The starting design is a 93-residue minibinder that lays its third and fourth helices across a largely strand-built surface of its target, a PrcB family protease complex subunit from Clostridium. All binding outcomes here are predictions drawn from modeled complexes, and nothing is measured.

Target sequence: MKVCGGWTIQEPVSKENKKVLGIALKGFVGSTFEPIVVATQVVNGVNYVFIAKSTTVTLPPKTGLVKIYVSATPSGTEPKLVNIETIV

Starting binder: DAEIERLIAEQMKEMLALAKELGIEVDEDGDEPVPGAAAAGASAGEQEAMMLLMMAFRANKYFKRKKNLSKEDLLLLYATNKYLLREIKKPRQ

A model of the two together, with the target as the first chain:
Amino acid sequence: MKVCGGWTIQEPVSKENKKVLGIALKGFVGSTFEPIVVATQVVNGVNYVFIAKSTTVTLPPKTGLVKIYVSATPSGTEPKLVNIETIV
Amino acid sequence: DAEIERLIAEQMKEMLALAKELGIEVDEDGDEPVPGAAAAGASAGEQEAMMLLMMAFRANKYFKRKKNLSKEDLLLLYATNKYLLREIKKPRQ
């Protein structure tokens, strides 16, 4: 039987979910991200989709928007970055 | 700024129309869609479209809450809505 997972949308993004994003982005270089909204889906772990403002670490800095996918497994303790998709 | 705000209002009308098509109940303000009974029977693709649409409504709420909404903020909102509307519509082609 296929489980219909529900998505829960959160705006503003909670401190807990900001921490999740921070862990997933550990070691990422080139841009910083400010999450503005997140969708979460509880399956056996948690799937996350963030919309975030991006700022490049260039001179001059450039702002944009990205969609960031993060996944956490029930046995794994660290959320992992799956994909970053450029919006603008 | 008045022109970009008008374009965003047009995007909001389109988002409300899509909510109706997907069977998503939206309050009188159009600000808080509820994934309703339709979400229970939806395919994975329909669930993703509903999720994206709900994210679009929430992104609009985020920007509307800012006290000093700049032109840059309006352009980011416009781009977010444009992107999400495009993503919602693609699976139907």

On helix 3, the binder's M51, M54 and M55 cover a hydrophobic patch formed by the target's W7, I9, V37, V38, A39 and V49. Further along, binder R58, Y62 and R65 gather around target E11. Helix 4 runs from target T63 to K67 and on to I87 and V88. Each mutant is compared with the parent, the best design so far.

Problem: Suppose we introduce Y62R. What happens to binding?

Solution: Predicted binding falls sharply. On helix 3, Y62 packs against the target's E11 and I36 and hydrogen-bonds to its E34. Arginine might seem suited to two glutamates, but the mutant finds no reliable pose, suggesting that the flat ring matters.

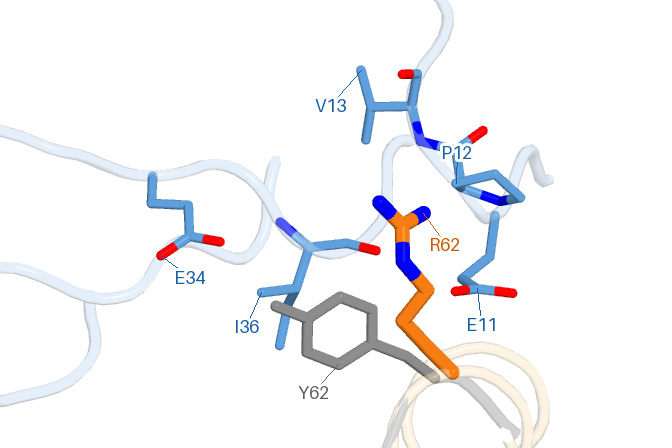
Y62R overlaid on the parent's pose near target E11, E34 and I36, with the old side chain gray, the new one orange and target residues blue. Throughout, dashed lines are the polar contacts of just the one model drawn; the description keeps to bonds found in a majority of the models.

Problem: Does the M54N mutant bind the target more tightly than the parent?

Solution: No, predicted binding is essentially unchanged. M54 on helix 3 rests on target I9, and asparagine keeps that contact while adding target C4. The position seems to tolerate a shorter, polar side chain. The parent stays.

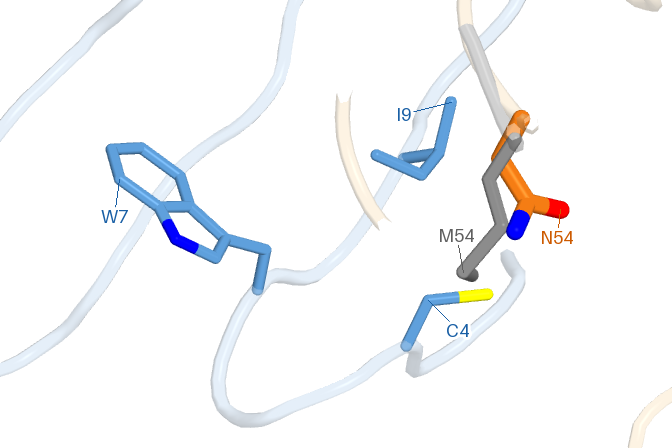
M54N with target C4, W7 and I9.

Problem: Could R65K/L76I/Y83I boost affinity?

Solution: No, it likely reduces it greatly. In the parent, R65 forms a salt bridge with target E11. On helix 4, L76 packs on target K53, G64 and L65, while Y83 lies against target I87 and hydrogen-bonds to K67 and E85. Isoleucine cannot make those side-chain bonds, but the mutant has no dependable pose and no single replacement can be blamed.

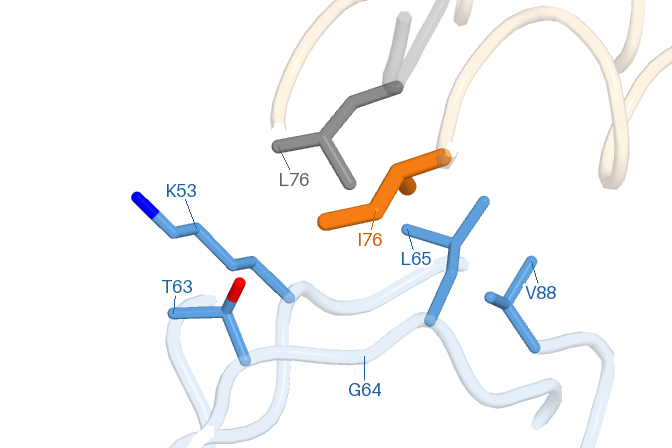
L76I with target K53, T63, G64, L65 and V88.

Problem: Is binding with M51L increased, decreased or unchanged?

Solution: About unchanged, by prediction. Leucine keeps M51's contact with target W7 and trades target A39 for V3. One medium-sized hydrophobic side chain apparently serves this patch as well as another, and the parent stays.

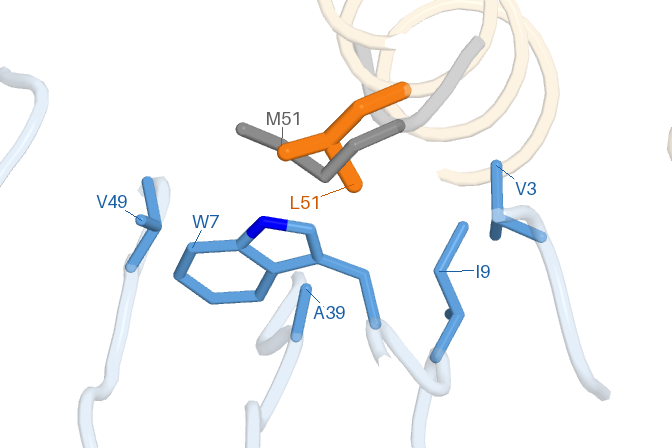
M51L with target V3, W7, I9 and A39.

Problem: Is Q47Y/M51T/E87T worse at binding than the parent?

Solution: Yes, it is predicted to be far worse, with no convincing pose. Q47 on helix 3 only grazes target C4, G5 and W7, and E87 on helix 4 sits near the like-charged target E85. Removing that repulsion does not save the mutant. Threonine may be too small to replace M51 against target W7 and A39, though its effect is not isolated.

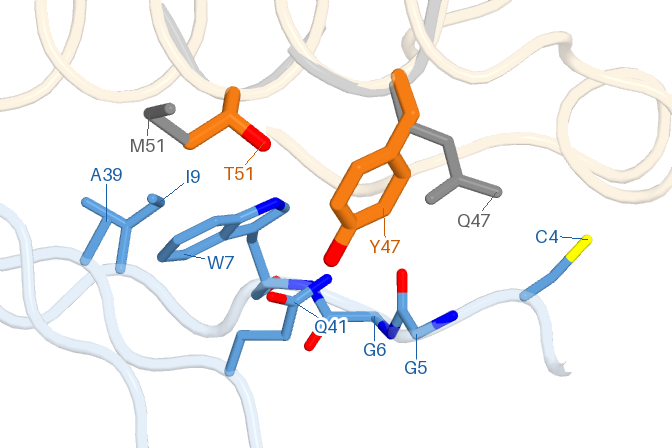
M51T and Q47Y overlaid on the parent's pose near target C4, G5, W7 and A39.

Problem: Does L16F/E46A/R58Y make a better binder?

Solution: Yes, the prediction improves, and this mutant becomes the parent. Position 16 on helix 1 and position 46 on helix 3 make no steady target contact before or after. Y58 packs on target I9, E11 and V37 as arginine did, and its ring may suit the two hydrophobic residues better. Binder P33 and Q47 also gain hydrogen bonds, to target K2 and the backbone of G6. The credit belongs to the three replacements together.

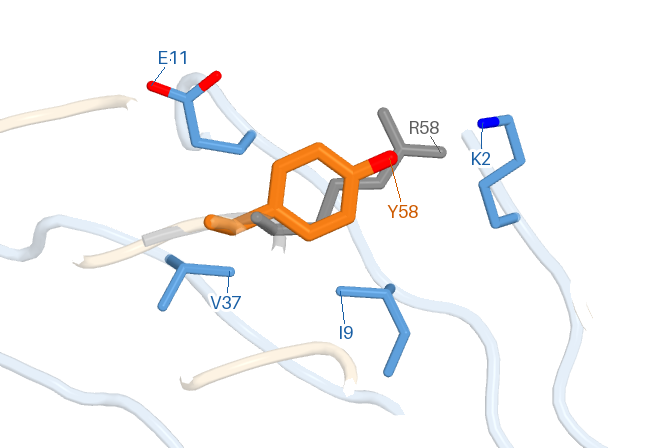
R58Y with target K2, I9, E11 and V37.

Problem: Suppose we introduce Y62R into this new parent. What happens?

Solution: Predicted binding again drops steeply. The tyrosine's hydrogen bond to target E34 and its packing on I36 give way to an uncertain pose. Evidently the nearby Y58 cannot make up for it.

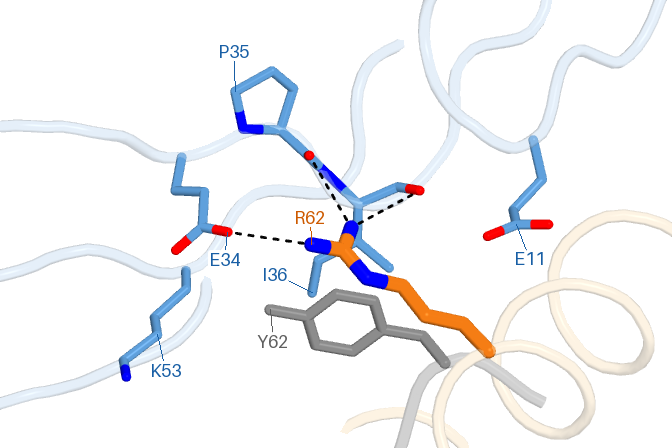
Y62R with target E11, E34, I36 and K53.

Problem: Does the F63Y mutant bind more tightly than the parent?

Solution: No, its predicted binding is weaker. F63 on helix 3 packs on target L65, whereas tyrosine merely brushes L65 and I36. The added hydroxyl probably fits poorly between these nonpolar side chains.

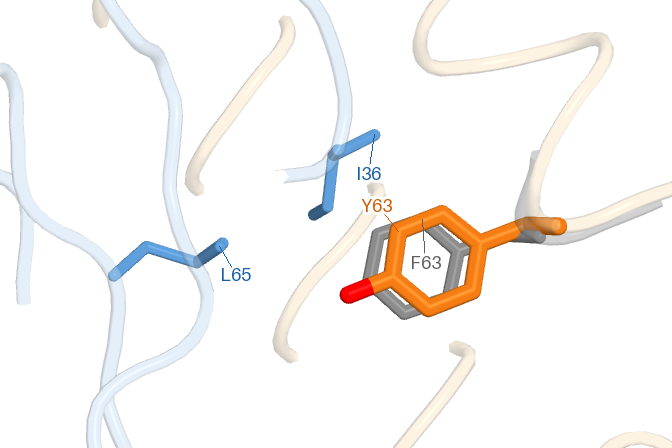
F63Y with target I36 and L65.

Problem: Could G41A boost affinity?

Solution: No, it likely stays level. Alanine generally favors a helix more than glycine does, but neither makes steady target contact from this spot on helix 2. The parent stays.

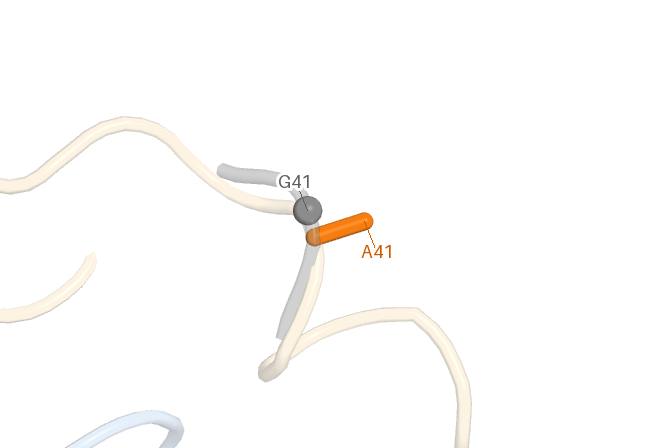
G41A, with no target residue close enough to draw.

Problem: How should we classify the effect of L77Q on binding?

Solution: Increased, in the model, so L77Q is carried forward. Neither residue at this helix 4 position holds a target contact. Elsewhere, binder M55, Y62 and F63 gain packing on target I9, E11 and I36 respectively, while the hydrogen bonds from binder P33 and Q47 disappear. The contacts do not clearly explain the gain.

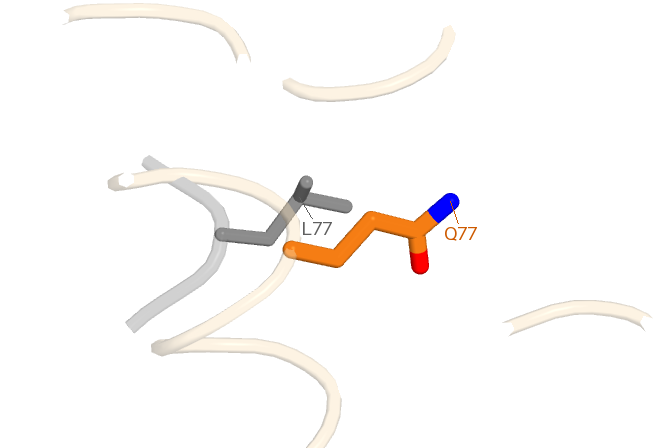
L77Q, with no target residue close enough to draw.

Problem: Is A59F/K61S/Y62R worse at binding than the parent?

Solution: Yes, much worse by prediction, although it gains contacts on helix 3. F59 packs on target I36, which alanine only grazed, and R62 stays on I36 and forms a salt bridge with target E11. However, the hydrogen bond to target E34 is gone, as is K61's faint contact with E11. Y62R is the natural suspect, having twice done badly alone.

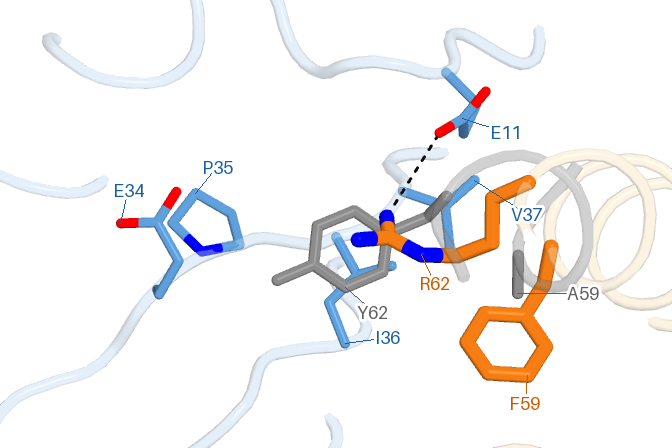
Y62R and A59F with target E11, E34, I36 and V37.

Problem: Does M50I make a better binder?

Solution: No, it is predicted to be no different. Methionine and isoleucine both pack on target C4 from helix 3, so this contact seems undemanding about shape. The parent stays.

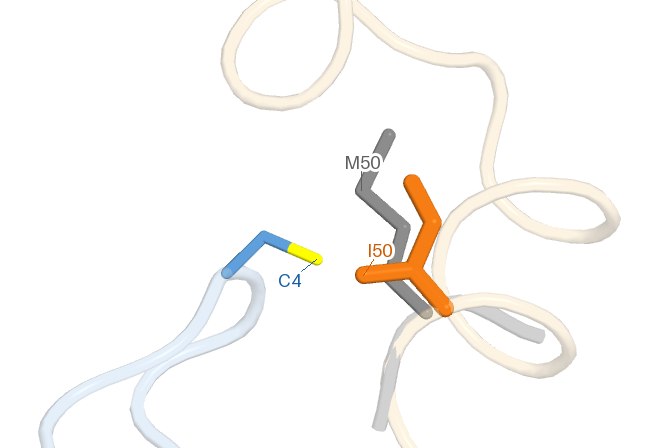
M50I with target C4.

Problem: Suppose we introduce A59V. What happens to binding?

Solution: Predicted binding increases, and this mutant becomes the parent. Alanine scarcely reaches target I36 and V37, while valine packs on target I51, plausibly filling a small hydrophobic gap. Binder E32 gains a salt bridge with target K2, and the P33 and Q47 hydrogen bonds return, though the packing gained with L77Q is lost.

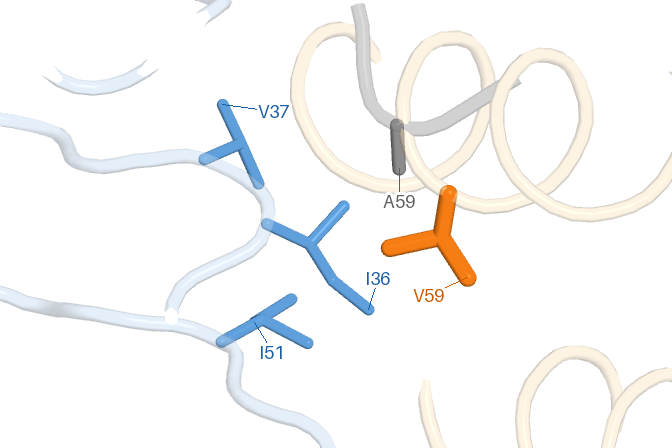
A59V with target I36, V37 and I51.

Problem: Does E32K/M50F/L52Q bind more tightly than the parent?

Solution: No, binding is predicted to weaken. F50 still packs on target C4, and Q52 on helix 3 hydrogen-bonds to target K67, which leucine hardly touched. But reversing the charge at loop position 32 removes the salt bridge to target K2, and binder P33 and P35 also let go of that lysine. The loosened loop is a plausible cause, though not an isolated one.

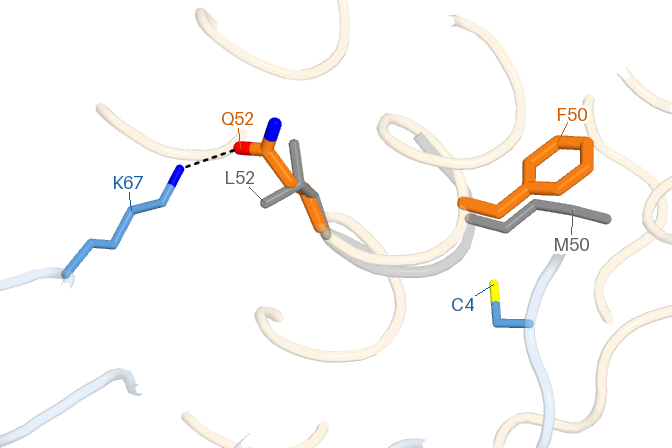
M50F and L52Q with target C4 and K67.

Problem: Could P33D boost affinity?

Solution: No, it likely reduces it. P33's backbone hydrogen-bonds to target K2, whereas aspartate only skims target M1, despite a charge that might attract the lysine. Binder E32 loses its salt bridge, and P35 leaves target K2 and C4. Proline's rigidity probably holds this loop in shape.

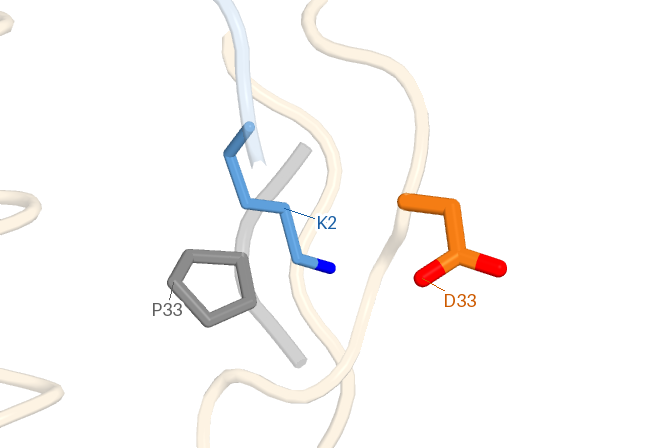
P33D near target K2, with the old binder overlaid on the new pose.

Problem: Is binding with Y83W increased, decreased or unchanged?

Solution: Essentially unchanged in the prediction. Tryptophan keeps the packing on target K67 and I87 and swaps tyrosine's hydrogen bond to target E85 for more packing. The broader ring may offset the lost bond. The parent stays.

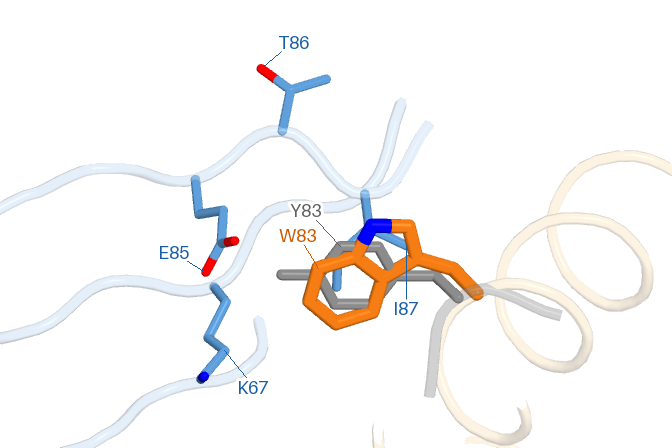
Y83W with target K67, E85 and I87.

Problem: Is the A40F mutant worse at binding than the parent?

Solution: No, the two are predicted to be equivalent. From helix 2, phenylalanine only grazes target G5, just as alanine does, so the extra bulk finds nothing to pack against. The parent stays.

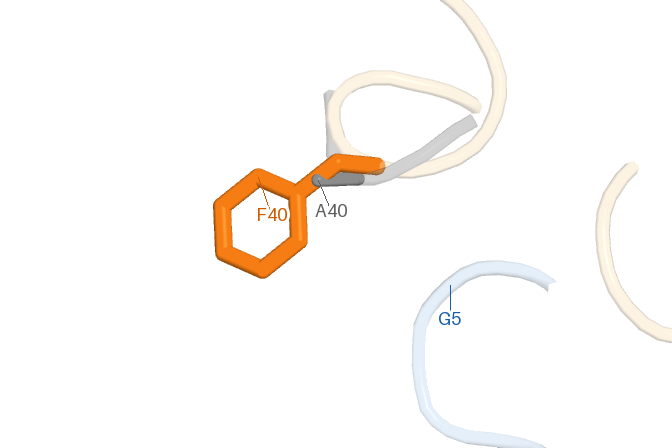
A40F with target G5.

Problem: Does V59I/Y62N/E72Q make a better binder?

Solution: No, a far worse one by prediction. I59 keeps target I51 and adds V37, and Q72 on helix 4 preserves the hydrogen bond to target T63. N62 still touches target I36 but loses E34, while binder Y58 loses target K2 and V37. Giving up Y62 is again the likeliest cause, though the other replacements may contribute.

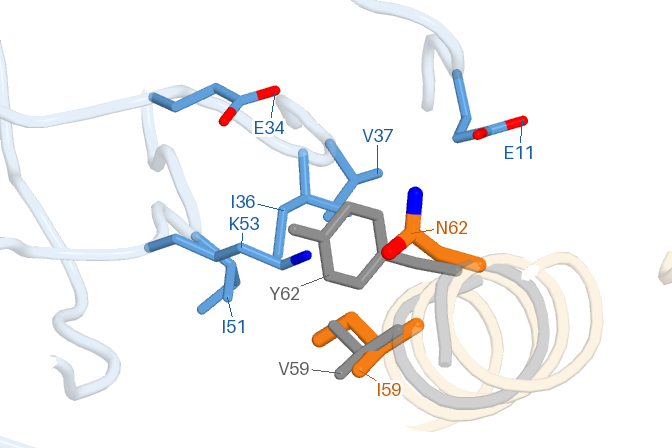
Y62N and V59I with target E34, I36, V37 and I51.

Problem: Suppose we introduce M51S/K61N/L84M. What happens to binding?

Solution: Predicted binding decreases greatly. M51 covers target W7, I9 and A39, but serine barely reaches I9. N61 loses the lysine's salt bridge to target E11, and M84 on helix 4 retains little of leucine's packing on target I51. The binder's loop also releases target K2. A new salt bridge from binder D73 to target K53 does not compensate, and the blame cannot be divided.

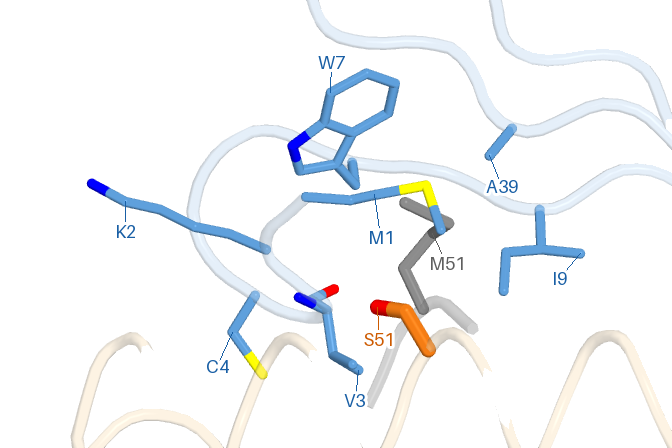
M51S with target K2, W7, I9 and A39.

The best design overall is therefore L16F/E46A/R58Y/A59V/L77Q, which has a confidently modeled interface and is predicted to bind far better than the start.

Final binder: DAEIERLIAEQMKEMFALAKELGIEVDEDGDEPVPGAAAAGASAGAQEAMMLLMMAFYVNKYFKRKKNLSKEDLLLQYATNKYLLREIKKPRQ

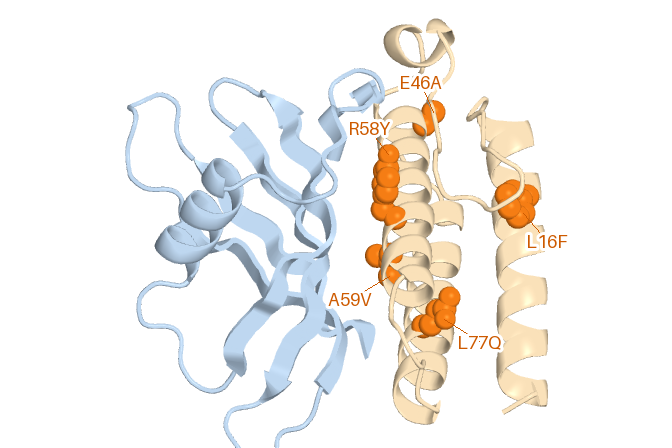
The whole final complex, with the target pale blue, the binder pale orange and the side chains that differ from the start as orange spheres.

What, then, does this target want? The predictions favor a hydrophobic face on helix 3: methionine or leucine at 51 against target W7, methionine at 55 over target V37 to A39, valine at 59 against target I51, and phenylalanine at 63 against target L65. They favor tyrosine at 62, bridging target E34 and I36, since every mutant without it fares far worse. Tyrosine at 58 belongs to an improved combination, and glutamine at 77 helps without any steady target contact.

Around that core, the best model pairs binder K61 and R65 with target E11, and holds target K2 with a loop carrying E32, P33 and P35. Helix 4 adds L76 and L84 for packing and an aromatic ring at 83, either tyrosine or tryptophan. Binder positions 40, 41, 50 and 54 each tolerate a replacement without predicted gain.

The predictions argue against arginine at 62, a hydroxyl on the ring at 63 and aspartate for the proline at 33. Less certainly, because these appear only in combinations, they also disfavor asparagine at 62, a small polar residue at 51 and a positive charge at 32.